Client: How does a nanobody hold on to a helical surface that mixes acidic, polar and nonpolar side chains? Covering the nonpolar parts also takes water away from their charged neighbours, which then need partners. My target is a tetratricopeptide repeat protein from Microbulbifer celer, possibly just one domain of it.

Target: IIYGAARRFARCVKKLQLLLETKKNKTGLINQQYYALALAHTNQAEKAIPLAHQLLRDAPSDTYVKYTVAQVYALAKEWGSAIYYSQQLVDQGMSAEWFNLSAFEQLCPHTQTSEKLKDIICD

Starting nanobody: EVQLVESGGGLVQTGGSLRLSCTASGSISSFYYMGWYRQVPGTQYELVAGIYSSGSIIYEDSVKGRFTISRDNAKNTLYLQMNSLKPEDTGMYYCAGYSRSSHPYSWGQGTQVTVSS

Consultant: We can approach that through mutations, each made in the nanobody and compared with the running best, initially your starting design. All structures and binding changes here come from computational prediction, not measurement. Numbering runs sequentially along each chain and follows no antibody scheme.

Client: What does Y to A at position 33 do? That CDR1 tyrosine rests against the target's P50 and H53.

Consultant: It is predicted to be very damaging, and no reliable binding pose emerges. A methyl group probably cannot cover the surface that the aromatic ring does.

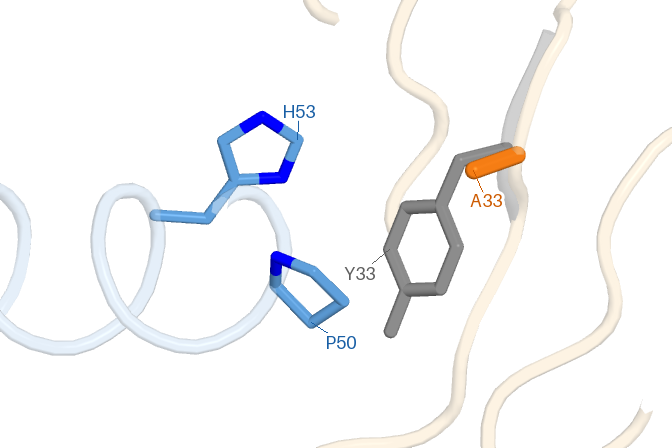
Y to A at position 33, overlaid on the earlier pose near P50 and H53, with the old side chain gray, the new one orange and target residues blue. Each close-up shows one of several predicted models, with close polar atoms joined by dashes; the description keeps to bonds found in a majority of the models.

Client: And Y to E at position 33, replacing the same ring over P50 and H53?

Consultant: Predicted affinity decreases sharply, again without a dependable pose. Glutamate is longer than alanine, but it offers no flat face and would bring a charge against the target's nonpolar proline.

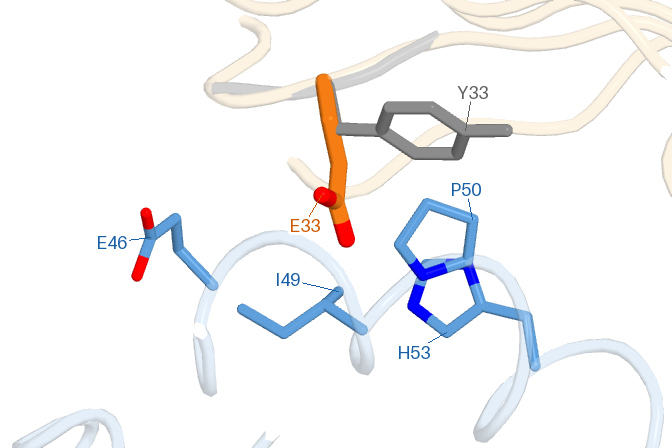
Y to E at position 33, overlaid on the earlier pose near the target's P50 and H53.

Client: In CDR3, Y105 touches the target's H53 and hydrogen-bonds to it. How about Y to Q at position 105?

Consultant: That is predicted to be tolerated, with no clear change, so the starting design stays. Glutamine keeps both interactions, suggesting that a ring is unnecessary here. Elsewhere, the binder's Y32 meets the target's I49, and the binder's Q44 hydrogen-bonds to the target's Q32.

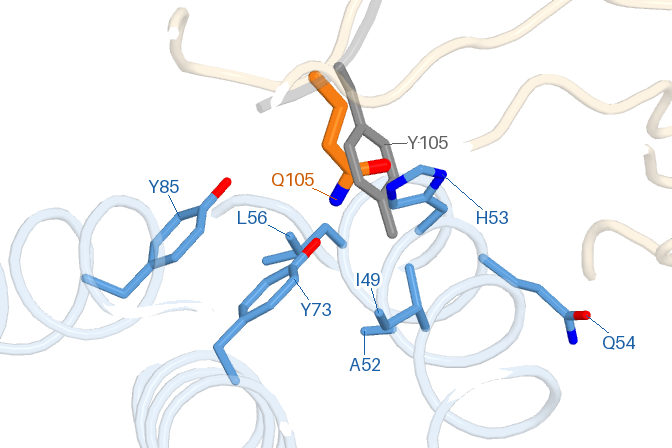
Y to Q at position 105, with the target's I49, H53 and Y73.

Client: What about Y to K at position 98? This CDR3 tyrosine lies against the target's H53 and Y73 and hydrogen-bonds to its E78 and S81.

Consultant: The mutant is predicted to bind far more weakly and has no trustworthy pose. Lysine could in principle pair with E78, but a flexible chain is probably a poor substitute for a rigid ring holding a hydroxyl in place.

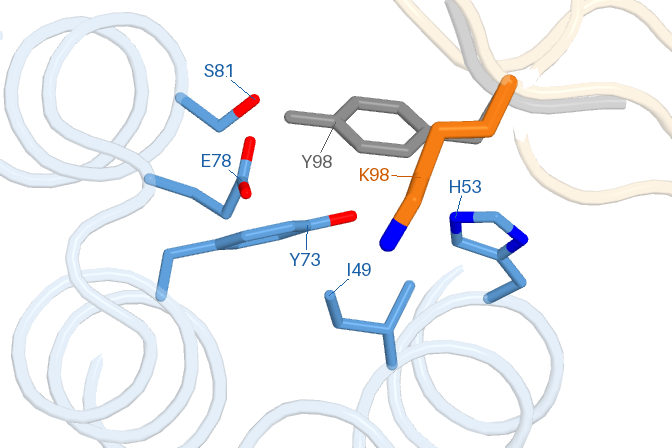
Y to K at position 98, overlaid on the earlier pose near the target's H53, Y73, E78 and S81.

Client: And Y to R at position 98, facing those same target residues?

Consultant: It is predicted to be very harmful, with the binding arrangement left uncertain. Even with a flat tip that donates hydrogen bonds, a positive side chain apparently cannot match tyrosine's fit.

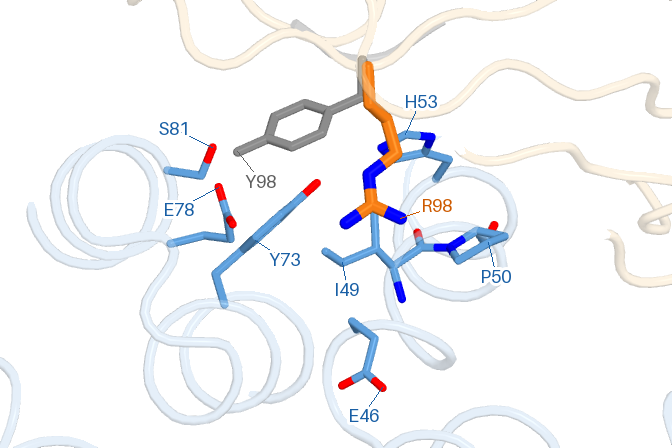
Y to R at position 98, overlaid on the earlier pose near the target's H53, Y73, E78 and S81.

Client: Also in CDR3, R100 forms a salt bridge with the target's E78. What happens with R to S at position 100?

Consultant: Predicted affinity decreases steeply, and the complex has no convincing pose. Serine is short and neutral, so it likely leaves E78 without a countercharge.

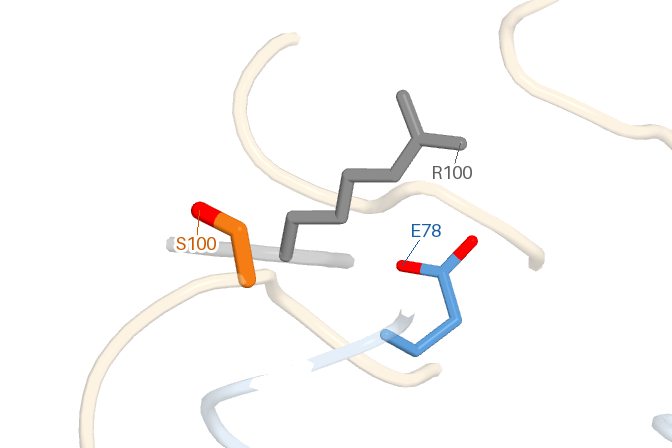
R to S at position 100, with the target's E78.

Client: How does Y to V at position 105 fare, replacing the tyrosine that touches and hydrogen-bonds to the target's H53?

Consultant: It is predicted to be advantageous and becomes the running best. Valine still touches H53 but cannot hydrogen-bond through its side chain. Since glutamine keeps that bond without any gain, the bond seems dispensable, and a compact nonpolar group may simply fit better.

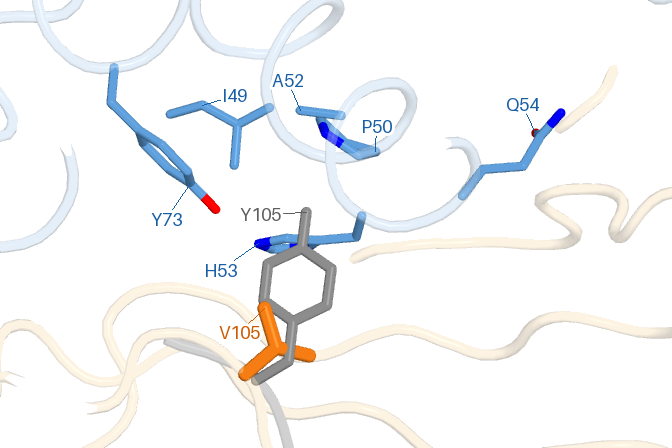
Y to V at position 105, with the target's I49, H53 and Y73.

Client: With V105 in place, Y52 in CDR2 leans on the target's E46 and hydrogen-bonds to its backbone. What of Y to N at position 52?

Consultant: That mutant is predicted to bind much more weakly, and its placement is unreliable. Asparagine can donate a hydrogen bond, but is probably too short to reach the same backbone atom.

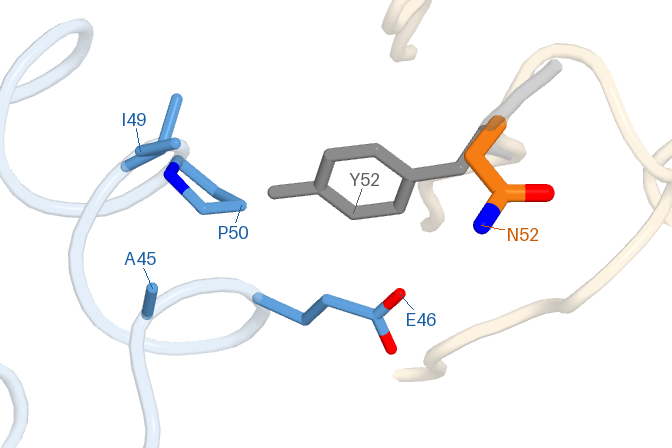
Y to N at position 52, overlaid on the earlier pose near the target's E46, I49 and P50.

Client: S56, also in CDR2, only grazes the target's E46. What does S to T at position 56 give?

Consultant: It is predicted to be harmless but no real gain, and is not kept. Threonine makes fuller contact with E46, while the binder's P104 loses touch with the target's Y85. An added methyl group seems to offer an acidic neighbour little.

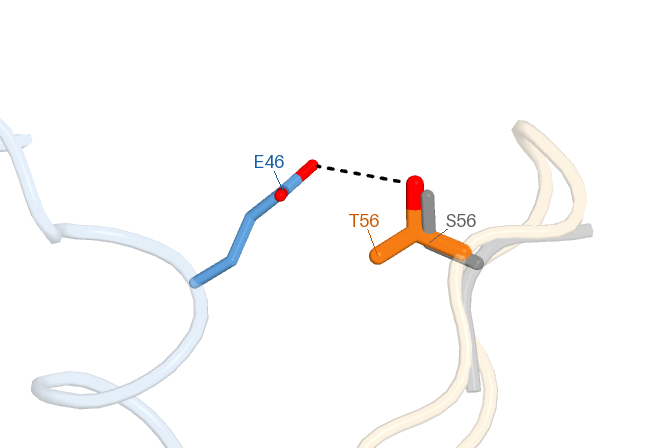
S to T at position 56, with the target's E46.

Client: And S to R at position 56, from that same glancing contact with E46?

Consultant: Predicted affinity increases, making this the running best. Arginine lies along the target's E46 and forms a salt bridge with it, so reach and opposite charge are the likely reasons. The binder's H103 also gains contact and a hydrogen bond with the target's S81, which may contribute, while P104 again leaves the target's Y85.

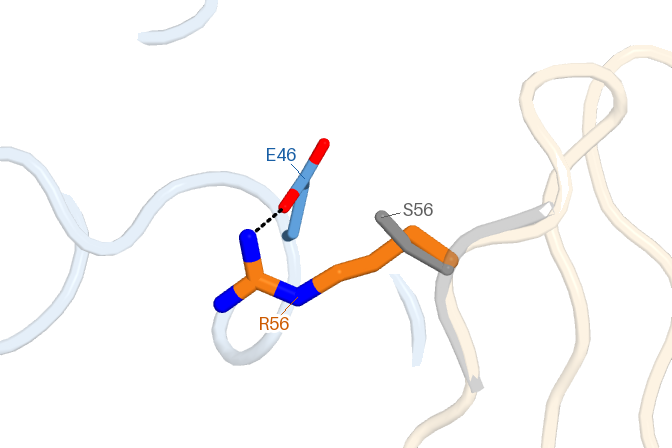
S to R at position 56, with the target's E46.

Client: So we carry V105 and R56. In CDR3, H103 sits against the target's G80, S81 and Y84, with that hydrogen bond to S81. How about H to Y at position 103?

Consultant: It is predicted to be highly damaging. Tyrosine touches the same residues but loses the hydrogen bond, and a new bond from the binder's Q44 to the target's Q32 does not rescue it. Histidine's smaller ring probably puts a polar atom where S81 can use it.

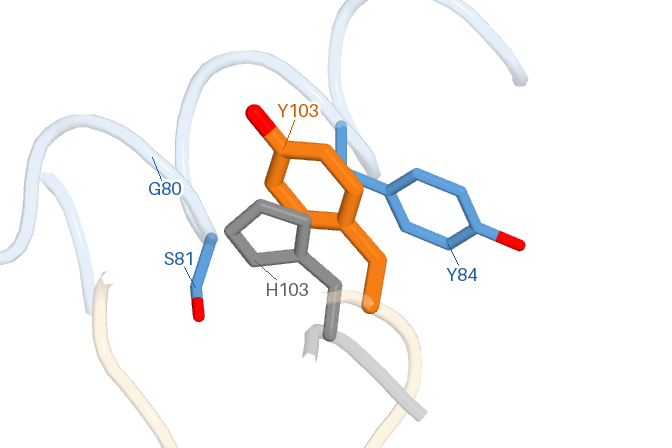
H to Y at position 103, with the target's G80, S81 and Y84.

Client: What about H to E at position 103, in the same spot on G80, S81 and Y84?

Consultant: Predicted affinity decreases greatly, and no credible pose remains. Glutamate lacks a ring to lay against the target's Y84, and its charge may be unwelcome near the target's E78.

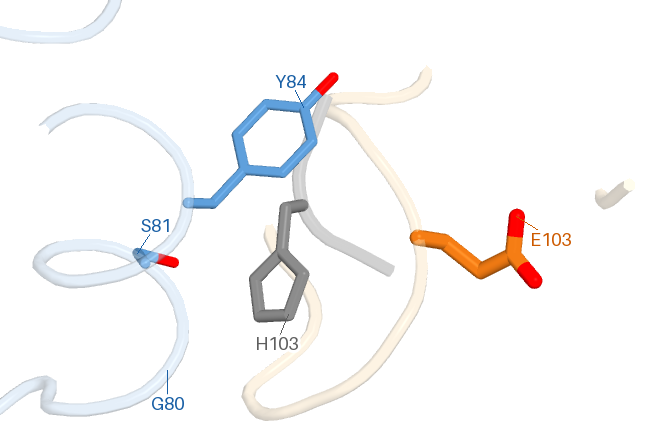
H to E at position 103, overlaid on the earlier pose near the target's G80, S81 and Y84.

Client: The binder's Y98 now touches the target's H53, Y73, E78 and S81, hydrogen-bonding to E78 and S81. What does Y to F at position 98 do?

Consultant: The mutant is predicted to bind far more weakly. Phenylalanine keeps only the H53 contact, and the binder's H103 loses its hold on S81, although the binder's Q44 bonds to the target's Q32. Only a hydroxyl has been removed, which suggests that its hydrogen bonds help position this part of CDR3.

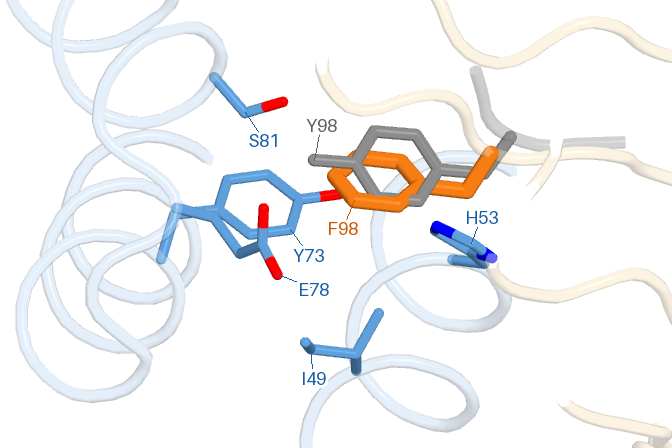
Y to F at position 98, with the target's H53, Y73, E78 and S81.

Client: How about Y to G at position 52, where the tyrosine touches the target's E46 and bonds to its backbone?

Consultant: It is predicted to be severely harmful, with no well-defined pose. Glycine has no side chain to supply either interaction, and may also loosen CDR2.

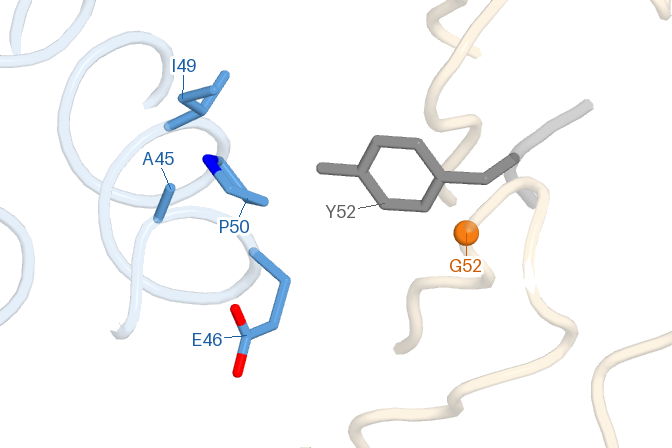
Y to G at position 52, overlaid on the earlier pose near the target's E46, I49 and P50.

Client: And Y to H at position 52, replacing the same link to E46?

Consultant: Predicted affinity decreases by a wide margin, and the pose is again doubtful. Histidine is aromatic and can donate a hydrogen bond, but its smaller ring probably falls short of the target's backbone.

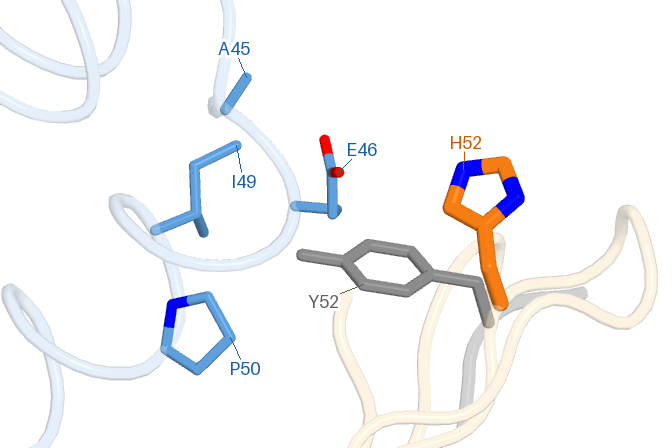
Y to H at position 52, overlaid on the earlier pose near the target's E46, I49 and P50.

Client: In CDR1, Y32 now rests on the target's E78. What happens with Y to P at position 32?

Consultant: That is predicted to be very damaging, leaving no reliable arrangement. Proline removes the aromatic ring and restricts the backbone, so lost contact and a distorted loop are both plausible causes. This mutant cannot separate them.

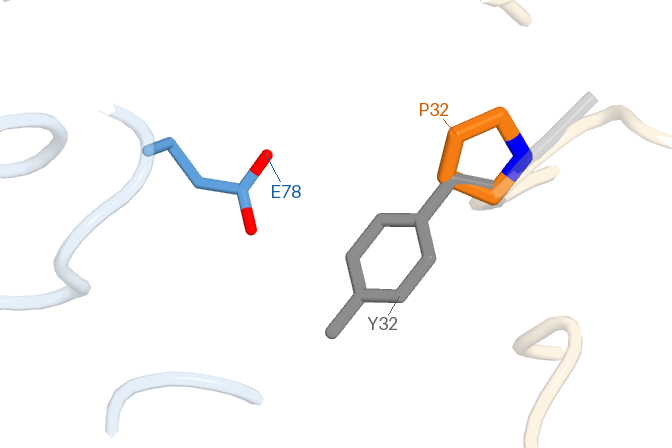
Y to P at position 32, overlaid on the earlier pose near the target's E78.

Client: What about Y to W at position 52, again replacing the contact and backbone bond with the target's E46?

Consultant: It is predicted to be tolerated, about level with the running best, so Y52 stays. Tryptophan keeps both interactions and also reaches the target's I49 and P50. The binder's I58 gains contact with P50, while its Y98 loses some with the target's S81. Alongside N, G and H, this suggests that the position needs a large ring with a donor, though extra contact brings no clear gain.

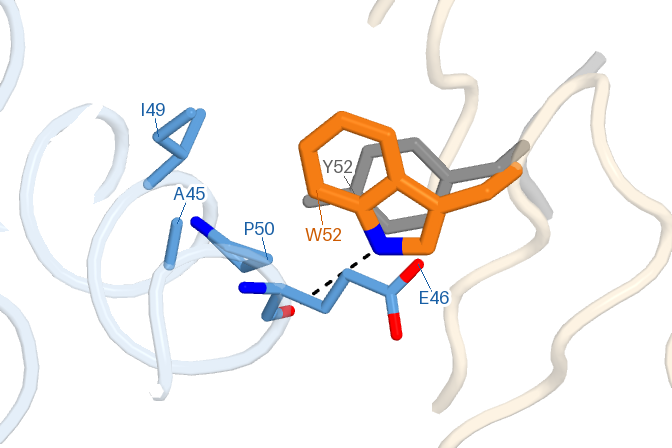
Y to W at position 52, with the target's E46, I49 and P50.

Client: And Y to W at position 33, where the tyrosine covers the target's P50 and H53?

Consultant: This mutant is predicted to bind more tightly and becomes the running best. Tryptophan touches the same residues, perhaps covering them more fully, which would fit the losses with A and E. The binder's Y98 loses some contact with the target's S81. Its Q44 bonds to the target's Q32, but that bond also appears in unimproved mutants and explains little.

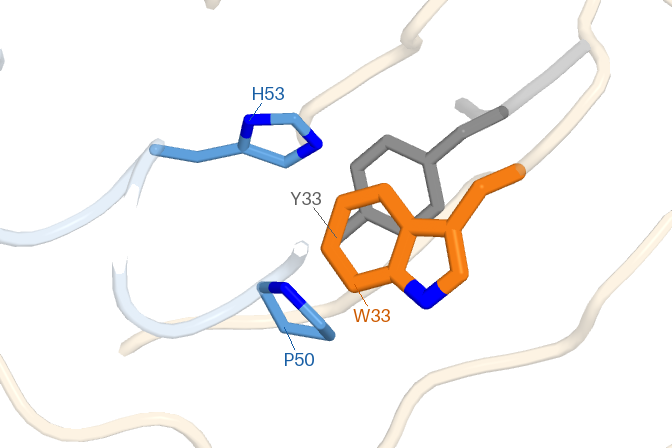
Y to W at position 33, with the target's P50 and H53.

Client: Which design is best overall?

Consultant: The one combining Y to V at position 105, S to R at position 56 and Y to W at position 33. It is predicted to bind much more tightly than the start, and its interface is modelled with confidence.

Final nanobody: EVQLVESGGGLVQTGGSLRLSCTASGSISSFYWMGWYRQVPGTQYELVAGIYSSGRIIYEDSVKGRFTISRDNAKNTLYLQMNSLKPEDTGMYYCAGYSRSSHPVSWGQGTQVTVSS

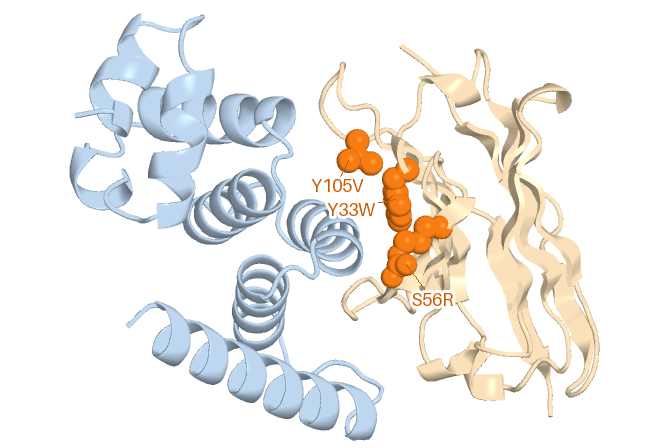
The final complex, with the target pale blue, the binder pale orange and the side chains that differ from the start as orange spheres.

Client: So what does this target want from a binder?

Consultant: The predictions favor a broad aromatic at binder position 33, over the target's P50 and H53, with a compact nonpolar residue at 105 beside H53. For the target's E46, they favor arginine at 56 to pair with the charge, and tyrosine or tryptophan at 52 to reach the backbone. Around the target's E78 and S81, they favor tyrosine at 98 with its hydroxyl, arginine at 100 and histidine at 103.

The binder's framework residues Y37, Q44, Y45, L47 and W107 also make contacts, largely along the target's helix from P50 to D58, but no mutant tests their importance. Also untested is the binder's D61, which lies near the target's like-charged E21.

The predictions argue against smaller side chains at binder positions 33 and 52, glutamate at 33 or 103, tyrosine at 103, phenylalanine at 98, serine at 100 and proline at 32. They also argue against adding positive charge just because an acid is nearby: it is favored at 56, where it extends a marginal contact, but disfavored at 98, where it replaces a well-placed tyrosine.